How does a small helical protein hold on to a surface that is partly oily and partly charged? Our target, a nucleotidyltransferase domain-containing protein from a Spirochaetaceae bacterium, poses that problem with a site where tryptophans and an isoleucine lie among acidic and other polar side chains. Covering such a surface means displacing water, which charged groups give up reluctantly.

Here is the target: MNWTAEDTREVAQRRLKKEAVRAAALEQRRSAAHEHAAKLAQEIGAADTTVRRIWGFGSVFDRRLRFREGSDIDLAVEGGSIVAWKMSQQSDWKIDWVELEEQDDSMLRSVQSAGVVLYER

And here is our starting design, a 63-residue minibinder: SRRRRLRREIAELIEIHRRFVRSKIRKYAGSPPRRLRRVLRRAFRKFLRKLRELIRAFERAAA

This is the structural model for those sequences.
């Protein structure tokens, strides 16, 4: 079987199309994660009156970071009790629940500078 | 009874911790062992913190 310039272009075009489909699927998943996180943050804030603020951070909310199919949803909380933590862990999504009072200043600054406020009391 | 409520709350904490640990073992199965160790160490510290909070709340209610 002889390769032609046309064969080479066809293979390249199929690869580009496949890559575009995968990228679109990842963006749809990222958008679904964002929507779920925003809804969950509102529900947690309503249920736990000690929550002052919930931030979304990480690859779901920061486009500079690489989002992958297995990516966690990163949520940070100011305040909160065991109620908020339990709710975060009952999600079908993988939630990385970060309690800001337990973190160093570097983490706090990172969340405050690049994060998105999802709930505020 | 208060003791029954405390037992139920502790059981719930244990179940949440167990599900989290199982999820992370699966996630990091192909990763270097030190990464999984670090993740599990953090998970256990958080579990202990939540357990202490629960026991303290129980003790305050009994006082």

Every structure and binding effect we discuss is computed rather than measured, and any of them may be mistaken. The starting design, our first running best, has no reliably modelled position on the target.

## Candidate 1: Val39

With alanine in place of Val39, on the binder's second helix, the predicted interaction is essentially undisturbed. Neither version settles on the target, so we have no contacts to interpret. We keep valine.

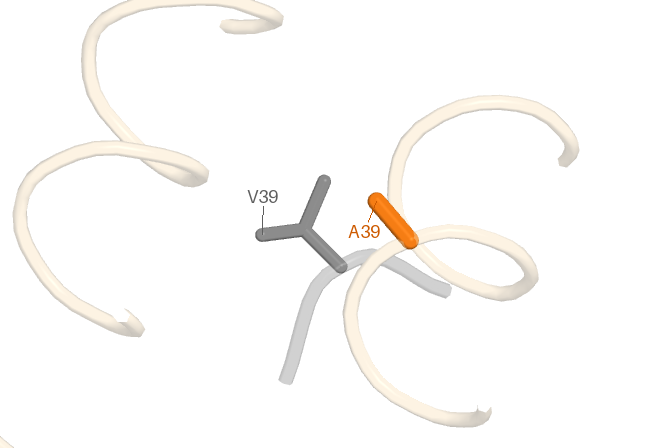
Alanine in place of Val39, with the old side chain gray and the new one orange; target residues, blue in these close-ups, are too distant to appear here. Dashes in these pictures mark polar contacts in a single prediction; the discussion ignores those that don't recur across predictions.

## Candidate 2: Leu13

Phenylalanine in place of Leu13, on the first helix, leaves us a weaker predicted binder. The ring is bulkier than leucine, but with neither design confidently placed, contacts cannot explain the loss. Leucine stays.

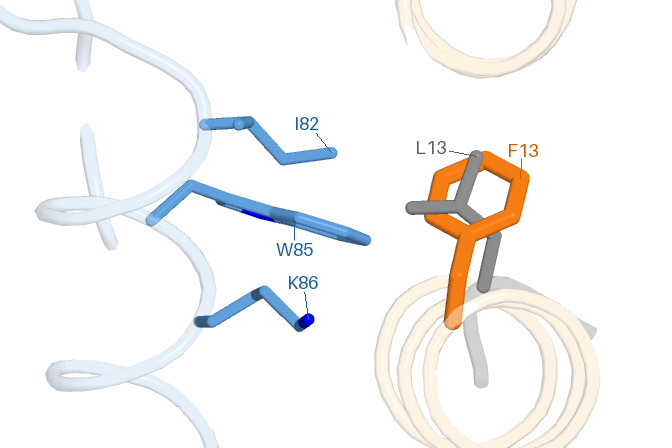
Phenylalanine in place of Leu13, with the target's Ile82, Trp85 and Lys86.

## Candidate 3: Arg42

With glutamine in place of Arg42, on the second helix, the binder likely ranks above the running best. A credible complex now emerges, in which the neutral amide just grazes the target's Gln103. So faint a contact hardly explains the gain; removing a charge from a very positive helix may matter more. This becomes the running best.

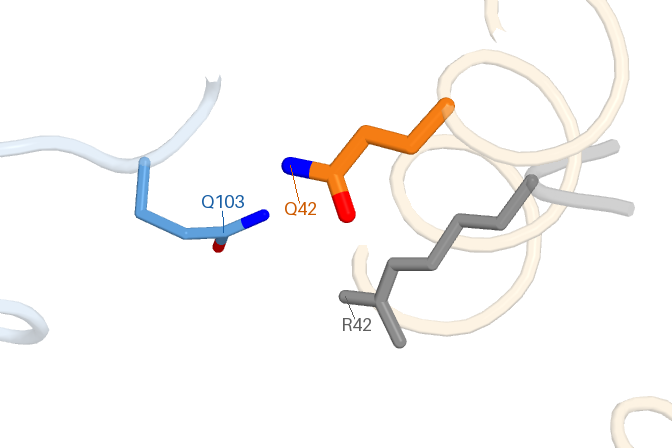
Glutamine in place of Arg42, with the target's Gln103.

## Candidate 4: Glu53

With serine in place of Glu53, the modelled grip is far looser than before. This second-helix glutamate rests against the target's Ser81 and Ile82 and hydrogen-bonds to the backbone of Ile82. Serine is probably too short to do the same, and the binder loses its defined position. We keep glutamate.

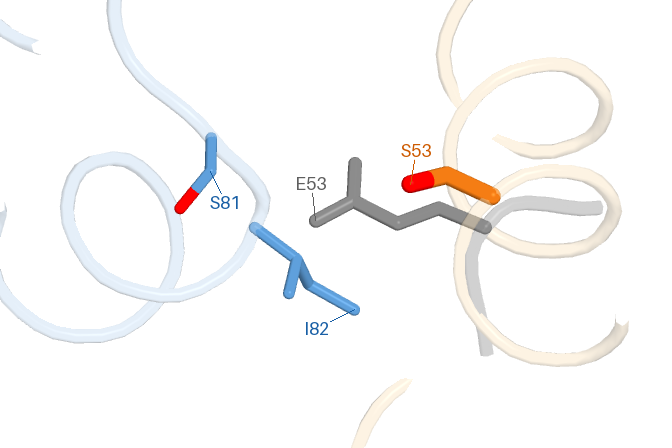
Serine in place of Glu53, with the target's Ser81 and Ile82.

## Candidate 5: Ile16 and Lys24

Now we put arginine in place of Ile16 and alanine in place of Lys24, and predicted affinity is sharply reduced. On the first helix, Ile16 lies against the target's Trp85, Lys86 and Gln89, while Lys24 forms a salt bridge with its Asp96. The variant has no dependable placement. Either swap could be responsible, and we take neither.

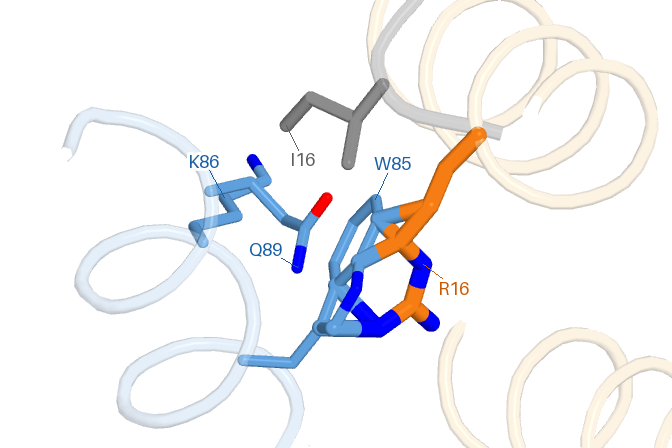
Arginine in place of Ile16, with the target's Trp85, Lys86 and Gln89.

## Candidate 6: Glu12 and Lys24

If we put lysine in place of Glu12 and tyrosine in place of Lys24, binding is likely to be much poorer. The binder's Glu12 pairs with the target's Lys86, so lysine would turn attraction into repulsion. Tyrosine, meanwhile, has no charge to offer Asp96. No convincing complex remains, and we drop both swaps without knowing which costs more.

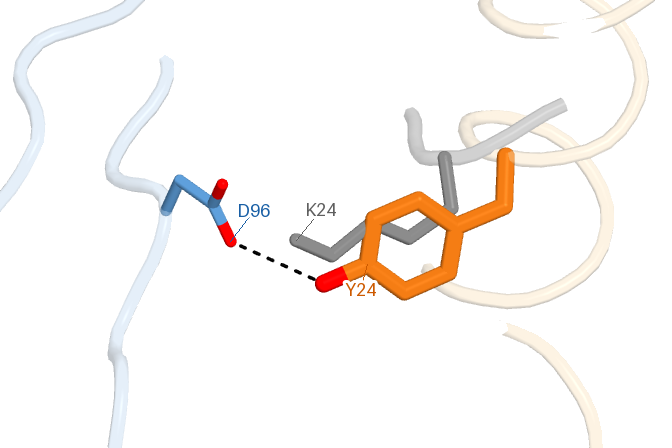
Tyrosine in place of Lys24, with the target's Asp96.

## Candidate 7: Ile16

With glutamate in place of Ile16, the predicted interaction is badly undermined. You might expect an acid to suit the target's Lys86, yet the binder no longer settles. Isoleucine also covers Trp85, so this spot probably wants a nonpolar group, which would fit the earlier arginine result too. Isoleucine stays.

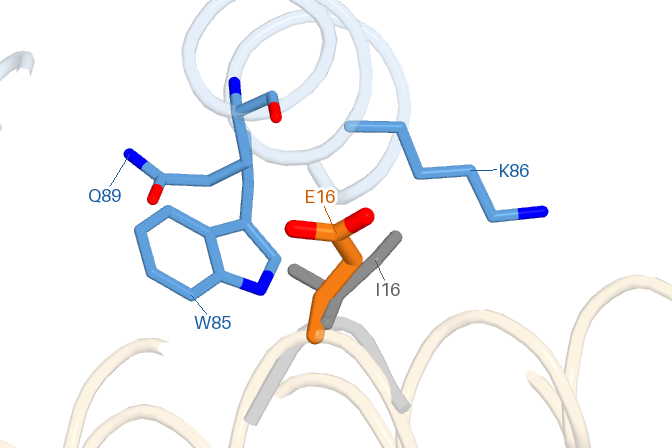
Glutamate in place of Ile16, laid onto the earlier design's pose, with the target's Trp85, Lys86 and Gln89.

## Candidate 8: Glu53

Tyrosine in place of Glu53 leaves a far weaker binder in the prediction. Length is not lacking this time, yet the placement dissolves again. A phenol ring apparently cannot stand in for the carboxylate at the target's Ile82 backbone, so we keep glutamate.

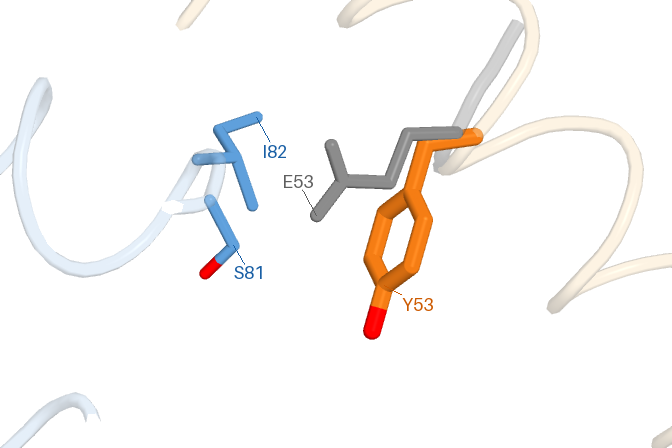
Tyrosine in place of Glu53, with the target's Ser81 and Ile82.

## Candidate 9: Phe20 and Glu53

With methionine in place of Phe20 and lysine in place of Glu53, the binder likely ranks far below the running best. Phe20, on the first helix, sits against the target's Trp85. We trade that rigid ring for a flexible chain while reversing the charge at 53, and the model finds no trustworthy arrangement. We cannot separate the effects, and both swaps go.

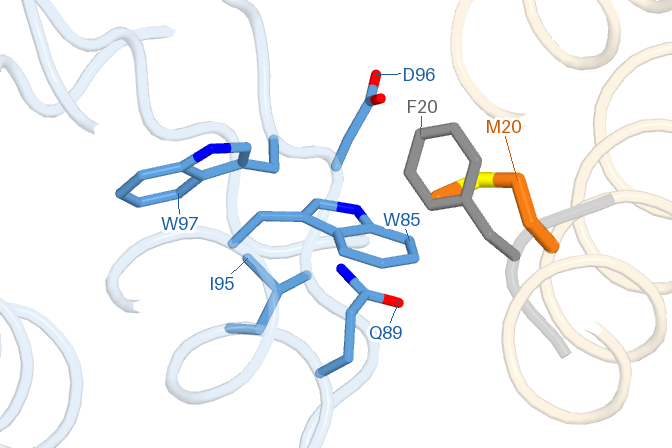
Methionine in place of Phe20, with the target's Trp85, Gln89, Ile95, Asp96 and Trp97.

## Candidate 10: Arg49

With isoleucine in place of Arg49, the predicted grip is looser than before. From the second helix, arginine makes salt bridges with the target's Glu99 and Glu102. Isoleucine has neither the charge nor the reach, which may be why the binder's position becomes uncertain. Arginine stays.

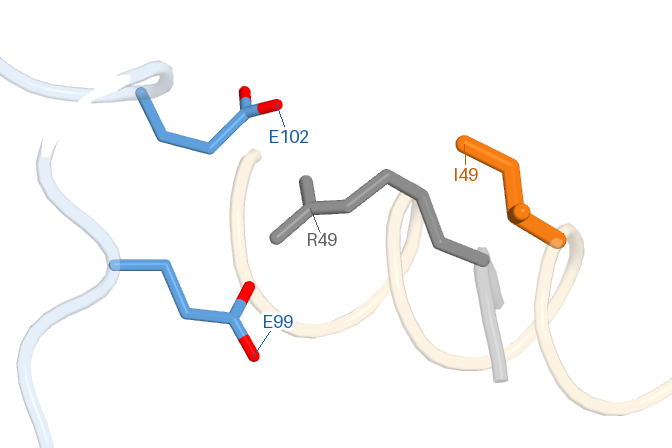
Isoleucine in place of Arg49, with the target's Glu99 and Glu102.

## Candidate 11: Lys46

After we put leucine in place of Lys46, predicted affinity is greatly improved. This second-helix lysine lies against the target's Trp85 and Glu99 and hydrogen-bonds to the backbone of Trp97. Leucine gives up that bond but keeps the packing, plausibly covering the tryptophan without the cost of burying a charge.

The first helix responds as well. The binder's Leu13 and His17 now meet Trp85, its Phe20 reaches Trp97, and its Arg26 no longer sits close to the target's like-charged Lys94. We carry leucine forward in the new running best.

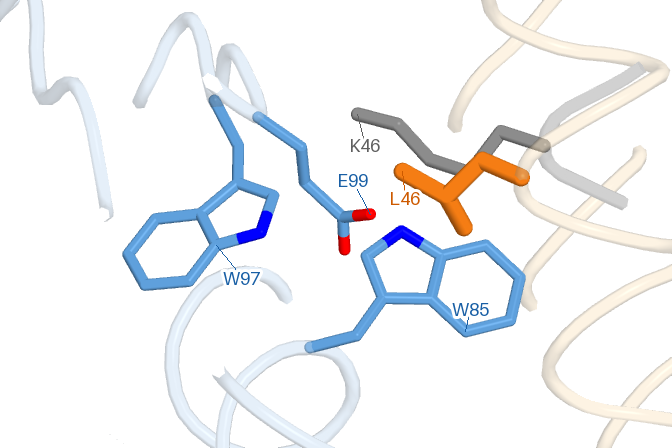
Leucine in place of Lys46, with the target's Trp85, Trp97 and Glu99.

## Candidate 12: Glu12 and Lys24

If we put tyrosine in place of both Glu12 and Lys24, binding is likely to be much poorer. Tyrosines cannot form the salt bridges to the target's Lys86 and Asp96, and Lys24 by now also bonds to the Trp97 backbone. The complex loses definition, though we cannot say which swap is to blame. Both charged residues stay.

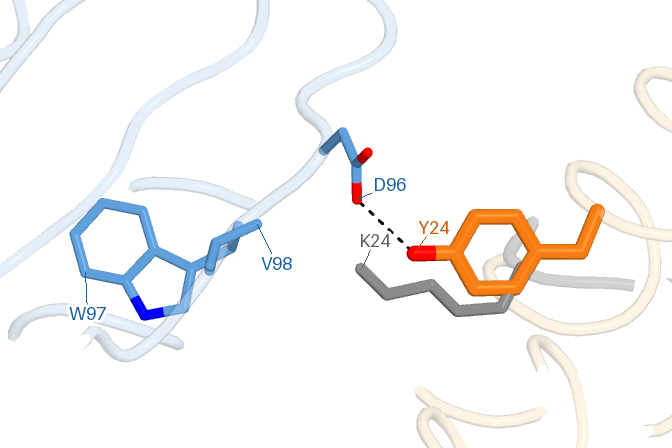
Tyrosine in place of Lys24, with the target's Asp96, Trp97 and Val98.

## Candidate 13: Phe20

With threonine in place of Phe20, the modelled interaction is severely undermined. The ring spans the target's Trp85, Gln89 and Trp97, whereas threonine only brushes Gln89. Nearby, the binder's Ile16 leaves Lys86, His17 leaves Trp85, and Lys24 loses its backbone bond. The ring seems to help seat this whole stretch of helix, and we keep it.

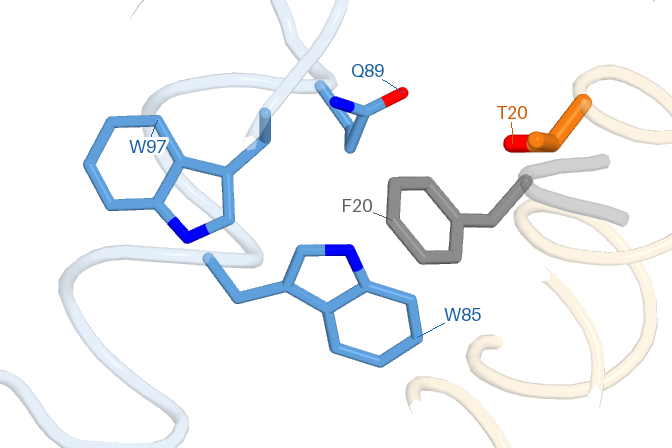
Threonine in place of Phe20, with the target's Trp85, Gln89 and Trp97.

## Candidate 14: Glu53

Lysine in place of Glu53, now on its own, leaves a much weaker predicted binder. The packing and backbone bond vanish, leaving a glancing touch on the target's Gly80. The binder's Lys50 comes off Ile82, Ile16 shifts from Gln89 to Ile82, and Lys24 loses its bond to Trp97. Together with serine and tyrosine, this suggests that the spot needs a well-placed carboxylate to accept a backbone hydrogen bond. Glutamate stays.

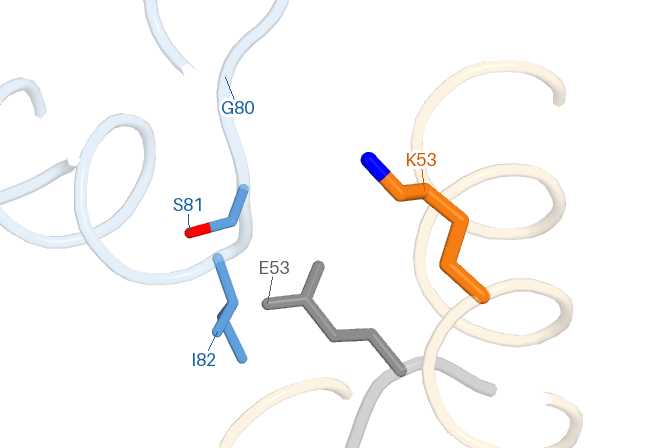
Lysine in place of Glu53, with the target's Gly80, Ser81 and Ile82.

## Candidate 15: Leu13 and Ala57

With isoleucine in place of Leu13 and asparagine in place of Ala57, the binder likely ranks above the running best. Where leucine touches just the target's Trp85, isoleucine also meets Ile82 and Lys86. Position 57, on the second helix, makes no lasting contact either way. In exchange, Phe20 leaves Trp85, and Lys24 and Lys50 lose their bonds to the target's backbone at Trp97 and Gly80. Isoleucine's shape is a tempting explanation, but neither swap is tested alone. We carry both forward.

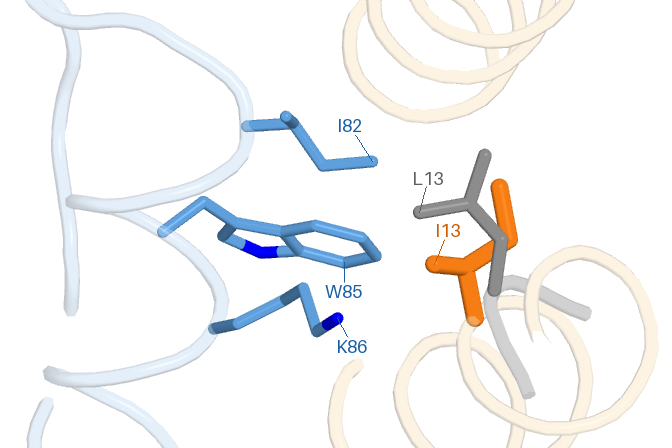
Isoleucine in place of Leu13, with the target's Ile82, Trp85 and Lys86.

## Candidate 16: Leu54

With isoleucine in place of Leu54, the predicted grip is hardly tighter or looser than before. Both side chains reach from the second helix to the target's Ile82. Phe20 regains Trp85 and Lys24 its backbone bond, without a clear benefit. We keep leucine.

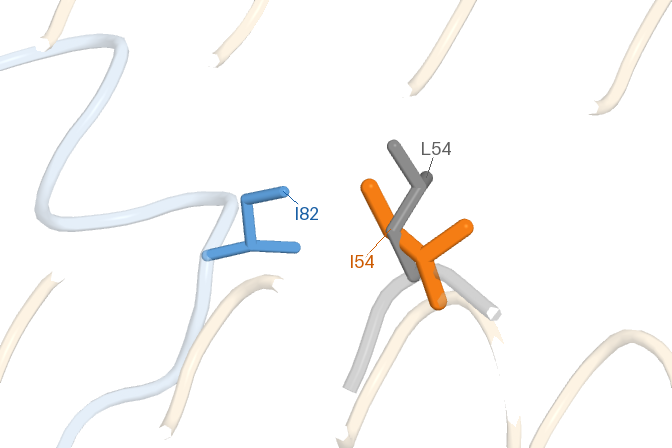
Isoleucine in place of Leu54, with the target's Ile82.

## What this target wants

The best design overall is candidate 15, carrying Ile13, Gln42, Leu46 and Asn57: SRRRRLRREIAEIIEIHRRFVRSKIRKYAGSPPRRLRRVLRQAFRLFLRKLRELIRNFERAAA

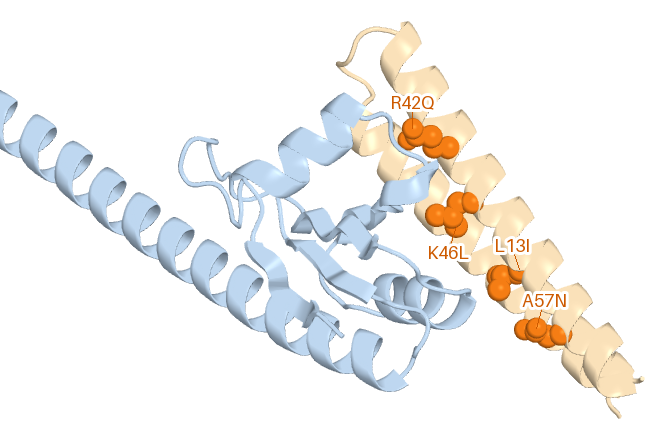
The final complex, with the target pale blue, the binder pale orange and side chains that differ from the start as orange spheres.

This design has a confidently modelled interface and is predicted to bind far better than the start.

The predictions favor a nonpolar center: the binder's Ile13, Ile16 and Leu46 on the target's Trp85, a large ring at 20 against Gln89 and Trp97, and leucine or isoleucine at 54 on Ile82. Around it they favor matched polar groups, with Glu53 on the Ile82 backbone, Arg49 on Glu99 and Glu102, and Gln42 hydrogen-bonded to Gln103.

The binder's Glu12 and Lys24 pair with Lys86 and Asp96 and look worth keeping, although neither is changed alone. Its Lys27 meets Asp72, Asp74 and Asp96, and its Lys50 meets Glu99, but those roles are untested.

What the predictions discourage is charge at 16 or 46, a small polar residue at 20, a nonpolar one at 49, replacing Glu53 and, more tentatively, an aromatic ring at 13.